# Side-chain changes in a minibinder against a Nevskia OmpH family protein

The target was an OmpH family outer membrane protein from Nevskia.

Target sequence: MIQPRILAAIATCATLALFAAPTTAQAQSKVAAVRFDDAVRASPQYKQADAKMTSEFSKRKTDLETSSKQFEADVEKFKRDRVTISPDAQAKTEKDLAARQVDLTQAGRKFQEDAQTRQRELTNDVVGKVRDAVVAVAKEKGYDMVIADPVYATTTLDITDDVVKKLGGTGAGAPGK

Starting minibinder: SDEILEYLKEIVKKFEEQIDDETLKILKEIIELAEKGDYEKAKEVLKKHKKEFDKDENGFVMFLIIIAIIIVLQAYS

Predicted structure:
């Protein structure tokens, strides 16, 4: 025989525990995205660096183009004249053209090397300025982190145009070329 | 030499984003002709499109590419 003496004493202590649970505010990081390469290429500083490169190398480019055109013309003239000139004149012209070809090749390689070295120097300076602008825009808008060149971000997270405008540009435009 | 041609292909690939599509098509045509050994035809294409290559819109990278093409094509004169 089971006696029902235990039924009466469980009424009131459980309700206080339900009111002790705090509502936790969920801390969320505010993240932006930047199309960093697009921001660099759209920046006035990049365009100024590009113009500086063009100015510094313009004469060397023109001199190489002119020398190459003259060399090509002289090769074609030699091909026409070869059968009518003396063996001594033929050998002298061949030696001269060979020397000019070597000189032009060496000058072209030097141009490539010097230009790539100089372009790295000027590009690194621009990258630094764009990075500083990204930090400034992020702080102004209250972002905790900026992701460079993500696979995907919604347009509301994309600060690329703001970064370009901070640098003095008009904007980077749509993603892509 | 083949080393210079490979260098030209690498430059064009590296900077293709900075080159307009019309100019890039012409550059690829020149490279294809040079790969086939049609250097005189490649020179003709370069001369025909000189104005297109000199556009300021292409920026300094076009100076690098033009000089590389000149070196490649001159080696086979």
């Amino acid at each position: 025989m089971i006696q029902p003496r235990i039924l009466a004493a469980i009424a009131t202590c459980a309700t206080l525990a339900l009111f002790a649970a705090p509502t936790t505010a969920q801390a969320q990081s505010k993240v932006a995205a930047v199309r960093f390469d697009d921001a660099v290429r759209a920046s006035p500083q990049y365009k100024q660096a590009d113009a500086k490169m063009t100015s510094e190398f313009s004469k060397r480019k023109t001199d190489l183009e002119t020398s190459s055109k003259q060399f090509e013309a002289d090769v074609e003239k030699f091909k026409r004249d070869r059968v009518t000139i003396s063996p001594d004149a033929q050998a002298k012209t061949e030696k001269d053209l060979a020397a000019r070809q070597v000189d032009l090749t060496q000058a072209g390689r030097k141009f490539q090397e010097d230009a790539q070295t100089r372009q790295r120097e000027l590009t690194n300076d621009v990258v630094g300025k764009v990075r500083d602008a990204v930090v400034a825009v992020a702080k102004e808008k209250g972002y905790d982190m900026v992701i460079a060149d993500p696979v995907y971000a919604t347009t509301t997270l994309d600060i690329t145009d703001d970064v370009v405008k901070k640098l003095g540009g008009t904007g980077a435009g749509a993603p892509g070329k | 030499s083949d080393e210079i041609l490979e260098y030209l292909k690498e430059i064009v690939k590296k900077f293709e984003e900075q080159i307009d599509d019309e100019t890039l098509k012409i550059l690829k045509e020149i490279i294809e002709l040079a790969e086939k050994g049609d250097y005189e035809k490649a020179k003709e294409v370069l001369k025909k499109h000189k104005k297109e290559f000199d556009k300021d819109e292409n920026g300094f990278v076009m100076f690098l590419i033009i000089i590389a093409i000149i070196i490649v094509l001159q080696a086979y004169s």

All structures and outcomes described here are computed predictions, and none was measured in the lab.

## F60->L

Binder F60, on helix 4, rested against target M53, F57, F111 and A115, and its backbone hydrogen-bonded to target D50. With leucine there, predicted affinity fell sharply, so the starting design remained the template for further changes. The variant could not be placed reliably on the target. Leucine is hydrophobic too, but it probably could not cover this patch as a flat phenyl ring did.

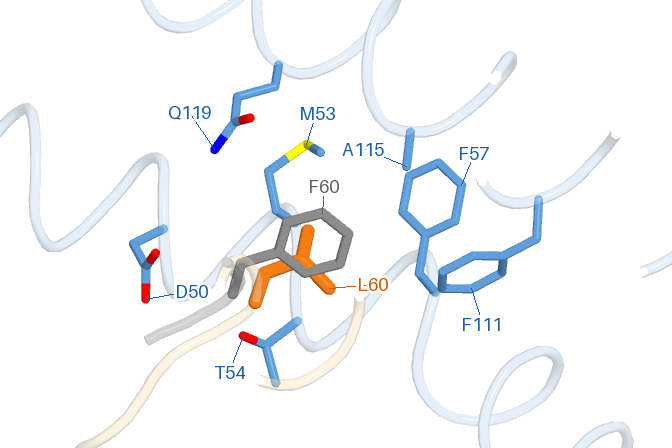
F60->L overlaid on the template's pose, with the old side chain in gray, the new one in orange, and target residues including M53, F57, F111 and A115 in blue. Here and below, any dashes link polar atoms that lie close in one sampled model; the text follows the consensus of the predictions, so the two can differ.

## E16->L

E16, on binder helix 1, had no consistent contact with the target. The leucine variant underperformed badly in silico and was set aside. No trustworthy binding pose emerged, a result the interface contacts did not explain.

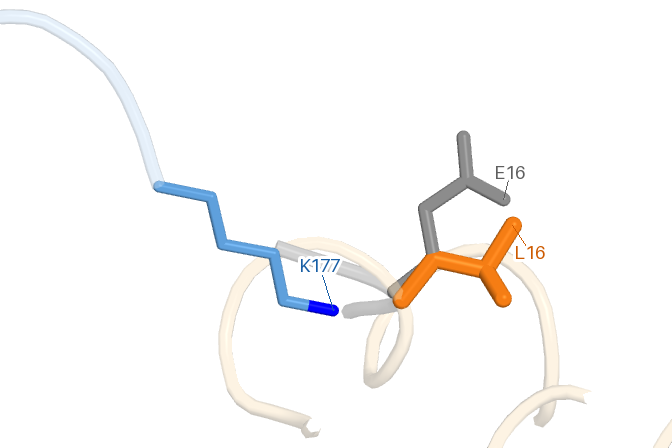
E16->L overlaid on the template's pose, with target K177.

## I71->Y and Q74->R

This variant changed two residues on binder helix 4. I71 sat against target G108, while Q74 touched target F71 and L104 and hydrogen-bonded with Q101 and T105. Together the changes were expected to hurt greatly, and neither was kept. The binding geometry became uncertain. Two larger side chains may have crowded the interface, but their effects could not be separated.

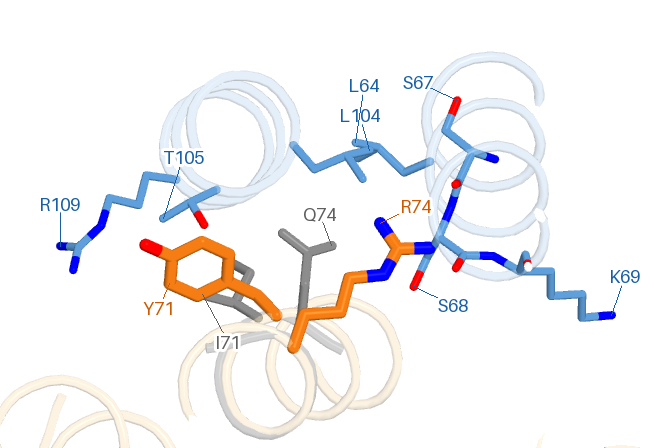
I71->Y and Q74->R superimposed on the template's pose, near target S68, L104, T105 and R109.

## I4->L

Binder I4, on helix 1, only grazed target R109. Predicted affinity rose with leucine, and this variant became the template. L4 still just brushed R109, but nearby binder Y7 gained a hydrogen bond to target Q112. The benefit may have been indirect, since leucine favors helices more than isoleucine does and could have adjusted how helix 1 sat.

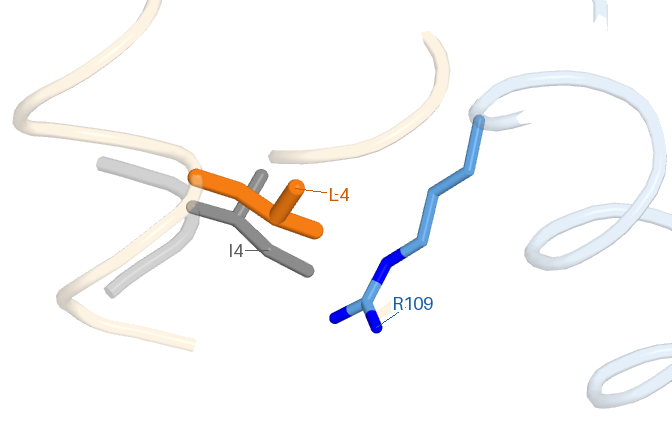
I4->L beside target R109.

## Q74->Y

In the template, binder Q74 lay against target F71 and L104. It hydrogen-bonded to target T105 and the backbone of Q101, and its own backbone also bonded to Q101. Tyrosine made predicted affinity fall steeply, so the template kept glutamine. No dependable pose was found. A rigid phenol ring probably could not reproduce the hydrogen bonds of a flexible amide.

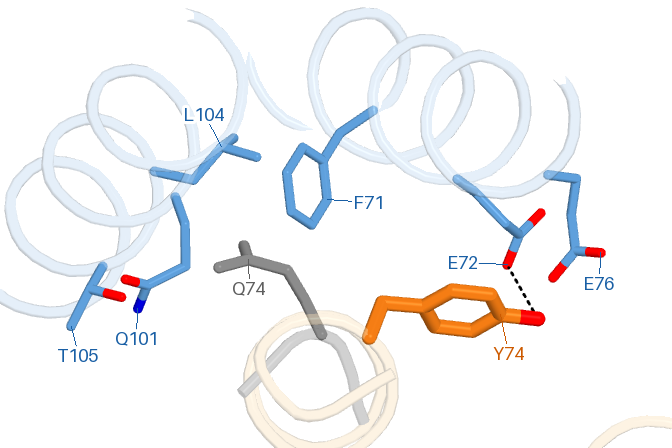
Q74->Y with target F71, Q101, L104 and T105.

## I67->L

Binder I67, midway along helix 4, nestled against target K61, L64 and F111. Its isomer leucine was expected to hurt severely and was not carried forward. The modelled complex was too uncertain to assign contacts. Because the two side chains have the same volume, the fit here likely depended on where the side chain branched.

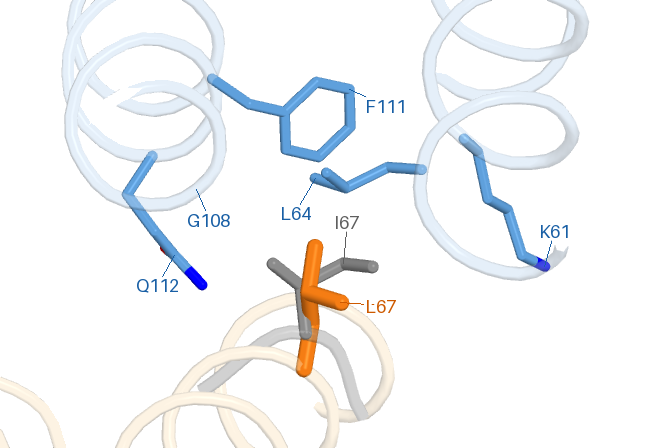
I67->L among target K61, L64, G108 and F111.

## I71->S

Binder I71 covered target G108. With serine in its place, the design underperformed by a wide margin in silico, and the template stood. The variant had no well-defined pose. Glycine leaves a hollow on a helix surface, and a small polar serine probably could not fill it as isoleucine had.

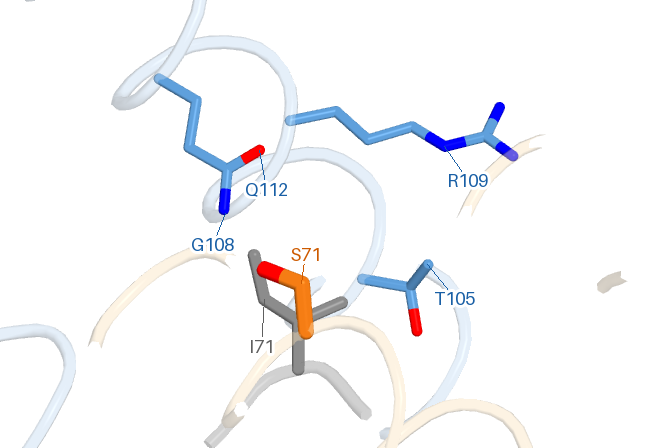
I71->S with target T105, G108, R109 and Q112.

## Q74->H

Histidine replaced the binder glutamine that touched target F71 and L104 and bonded with Q101 and T105. Predicted affinity fell far below the template's, and the change was dropped. The binder's placement was unreliable. Histidine can donate and accept hydrogen bonds, but its ring likely held those groups at an unsuitable reach or angle.

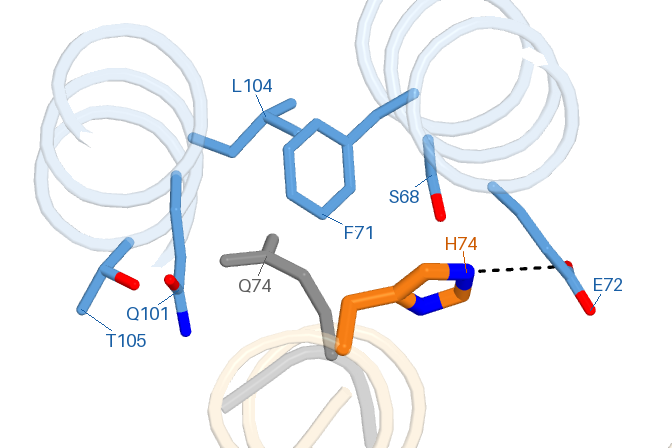
Q74->H near target F71, Q101, L104 and T105.

## A75->I

Near the end of helix 4, binder A75 made only glancing contact with target Q101. Isoleucine was expected to hurt a great deal, so alanine stayed. No convincing complex was obtained. Light contact need not mean spare room, and a bulky, beta-branched residue may have disturbed the neighboring Q74 contacts.

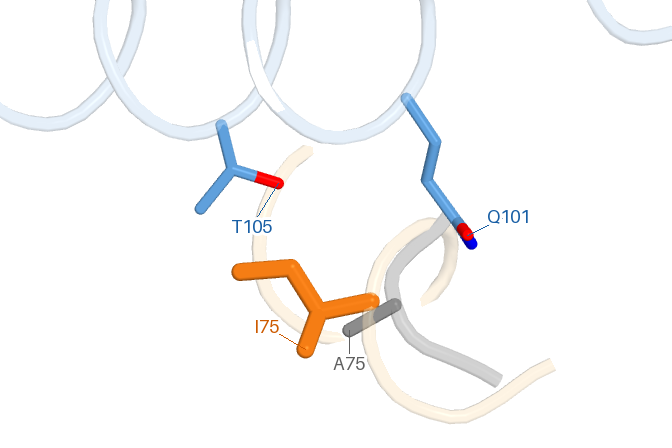
A75->I laid over the template's pose, with target Q101 and T105.

## I67->F

Phenylalanine took the place of binder I67, which contacted target K61, L64 and F111. The variant underperformed in silico, though less severely than the leucine version, and was not kept.

F67 touched target L64 and E65 but neither K61 nor F111. Elsewhere, binder L4 reached target T105, and binder K14 hydrogen-bonded to target Q116 while approaching the similarly charged R120. The bond from binder Y7 to target Q112 disappeared, as did the contact between binder Q18 and target R41. The ring seemingly fitted this site less well and shifted the wider interface.

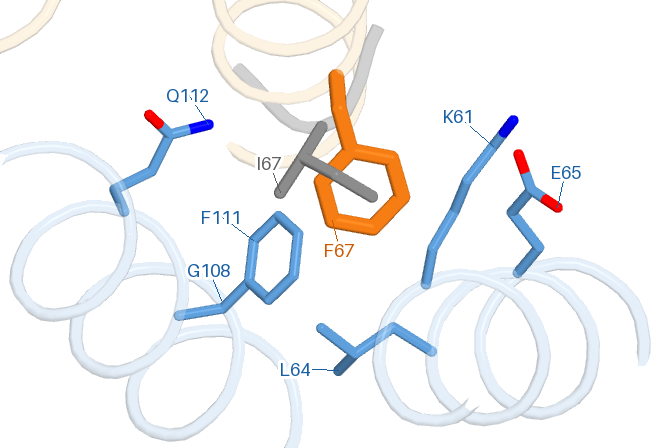
I67->F among target K61, L64, E65 and F111.

## F60->Y

This change added a hydroxyl to binder F60, whose ring lay against target M53, F57 and A115 in the template. Predicted affinity fell heavily, and phenylalanine was retained. The variant lacked a credible pose. The largely nonpolar site probably offered the hydroxyl too little room or no good hydrogen-bond partner.

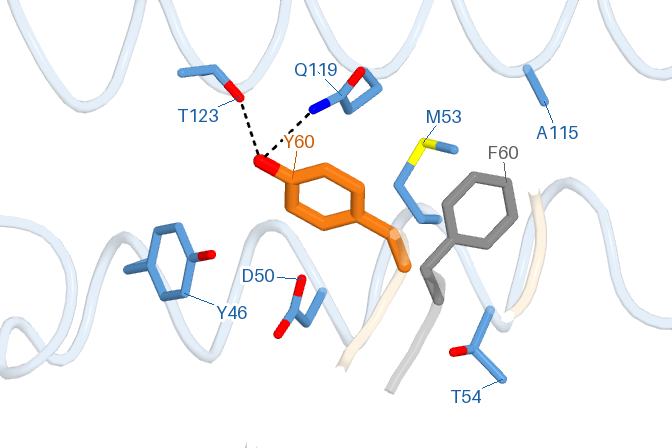
F60->Y with target Y46, D50, M53, A115 and Q119.

## L64->I

Binder L64, on helix 4, engaged the target in the template through a backbone hydrogen bond to Q112. The isoleucine variant outperformed the template in silico and replaced it, carrying I4->L along.

I64 kept that bond and added side-chain contacts with target A115 and Q116. Binder K14 also bonded to target Q116, while binder F15 and F60 reached target Q119 and T54, respectively. Branching closer to the backbone likely let this side chain sit more snugly against the target helix.

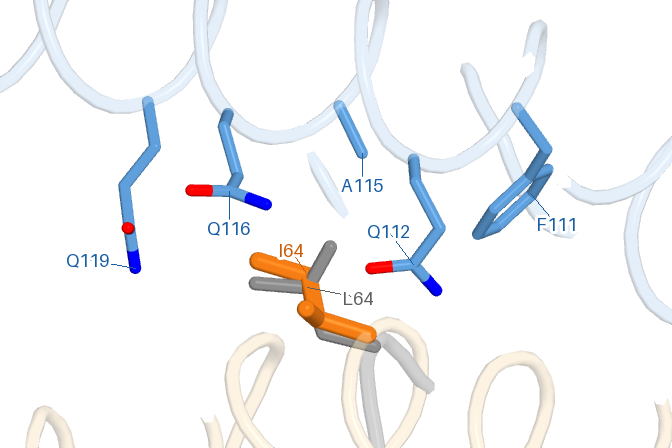
L64->I beside target Q112, A115 and Q116.

## F60->E

Glutamate replaced binder F60, which now touched target M53, T54, F57 and A115. The change was expected to hurt strongly and was discarded. No reliable binding arrangement remained. Glutamate probably gave up the ring's packing while putting a negative charge in a greasy site near target D50.

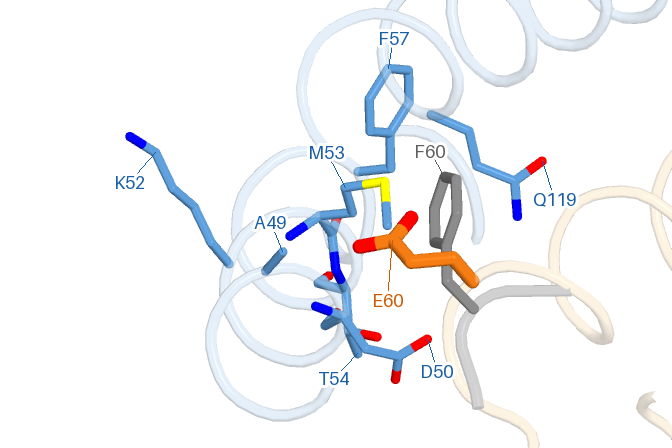
F60->E overlaid on the template's pose, with target D50, M53, T54 and F57.

## Y7->E and Y76->N

Binder Y7, on helix 1, leaned on target Q112 and hydrogen-bonded to both Q112 and Q116. Binder Y76, on helix 4, had no persistent target contact. Predicted affinity rose with the pair, and both changes joined the template.

E7 traded the tyrosine's contacts for a salt bridge with target R109, and N76 lightly touched target Q101. Binder L4 now packed against R109 and binder F60 reached target Q119, although binder I67 lost contact with target G108. The new charge pair was a plausible contributor, but neither change was tried alone.

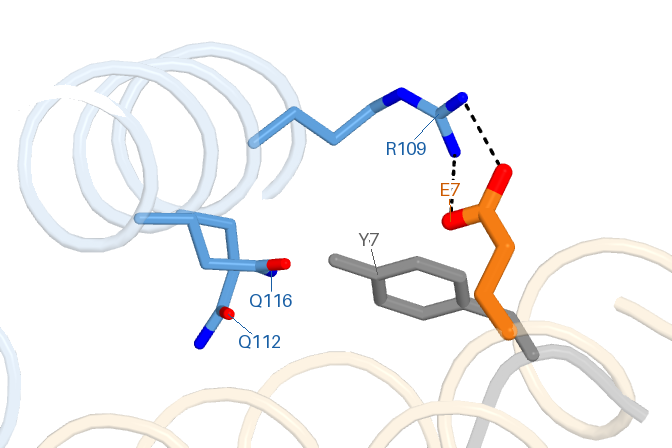
Y7->E with target R109, Q112 and Q116.

## Q74->S

Serine shortened binder Q74, which spanned target F71, Q101, L104 and T105. This variant underperformed greatly in silico, leaving the template unchanged. S74 retained the L104 contact and the bond from its own backbone to Q101, and it gained a hydrogen bond to target S68. However, it lost the F71 contact and the bonds to T105 and the Q101 backbone. Polarity without glutamine's reach was apparently not enough.

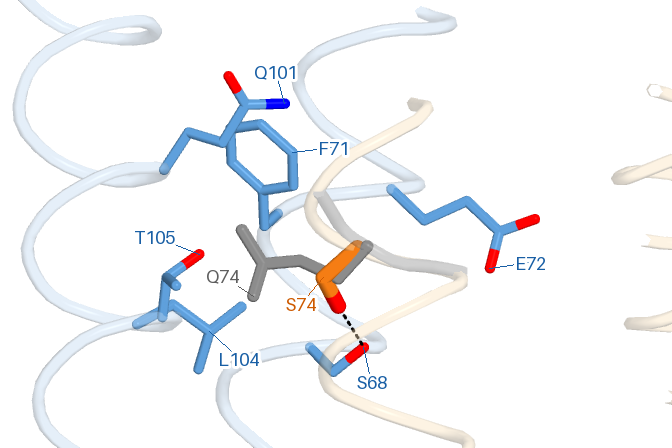
Q74->S among target S68, F71, Q101, L104 and T105.

## The final design and what the predictions favor

The best design combined I4->L, Y7->E, L64->I and Y76->N. It far outperformed the start in silico, and its interface was predicted with confidence.

Final sequence: SDELLEELKEIVKKFEEQIDDETLKILKEIIELAEKGDYEKAKEVLKKHKKEFDKDENGFVMFIIIIAIIIVLQANS

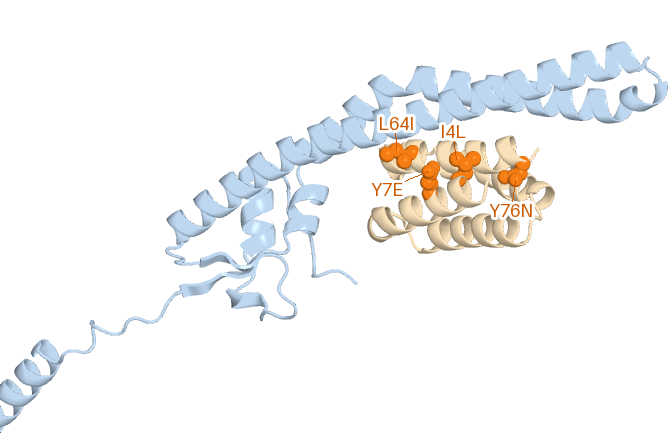
The whole final complex, with the target in pale blue, the binder in pale orange and the side chains that differ from the start as orange spheres.

The predictions favored a closely fitted, mostly hydrophobic face on binder helix 4. That meant phenylalanine at 60 against target M53, F57 and A115, with the unvaried binder F63 alongside. Isoleucine was preferred at 64 against target A115 and Q116, at 67 against target K61, L64 and F111, and at 71 over target G108. Glutamine at 74 combined packing with hydrogen bonds to target Q101 and T105.

Around that face, the best model placed binder L4 against target R109 and paired opposite charges: binder E3 and E7 with R109, and binder K43, K50 and D54 with target E72, E65 and K61, respectively. None of these salt bridges was tested in isolation.

The predictions argued against leucine, tyrosine or glutamate at binder position 60, leucine or phenylalanine at 67, serine at 71, and every replacement tried at 74. Isoleucine at 75 and leucine at 16 were also disfavored. Above all, they favored matching side-chain shape to each site, since even swapping one isomer for another changed predicted affinity.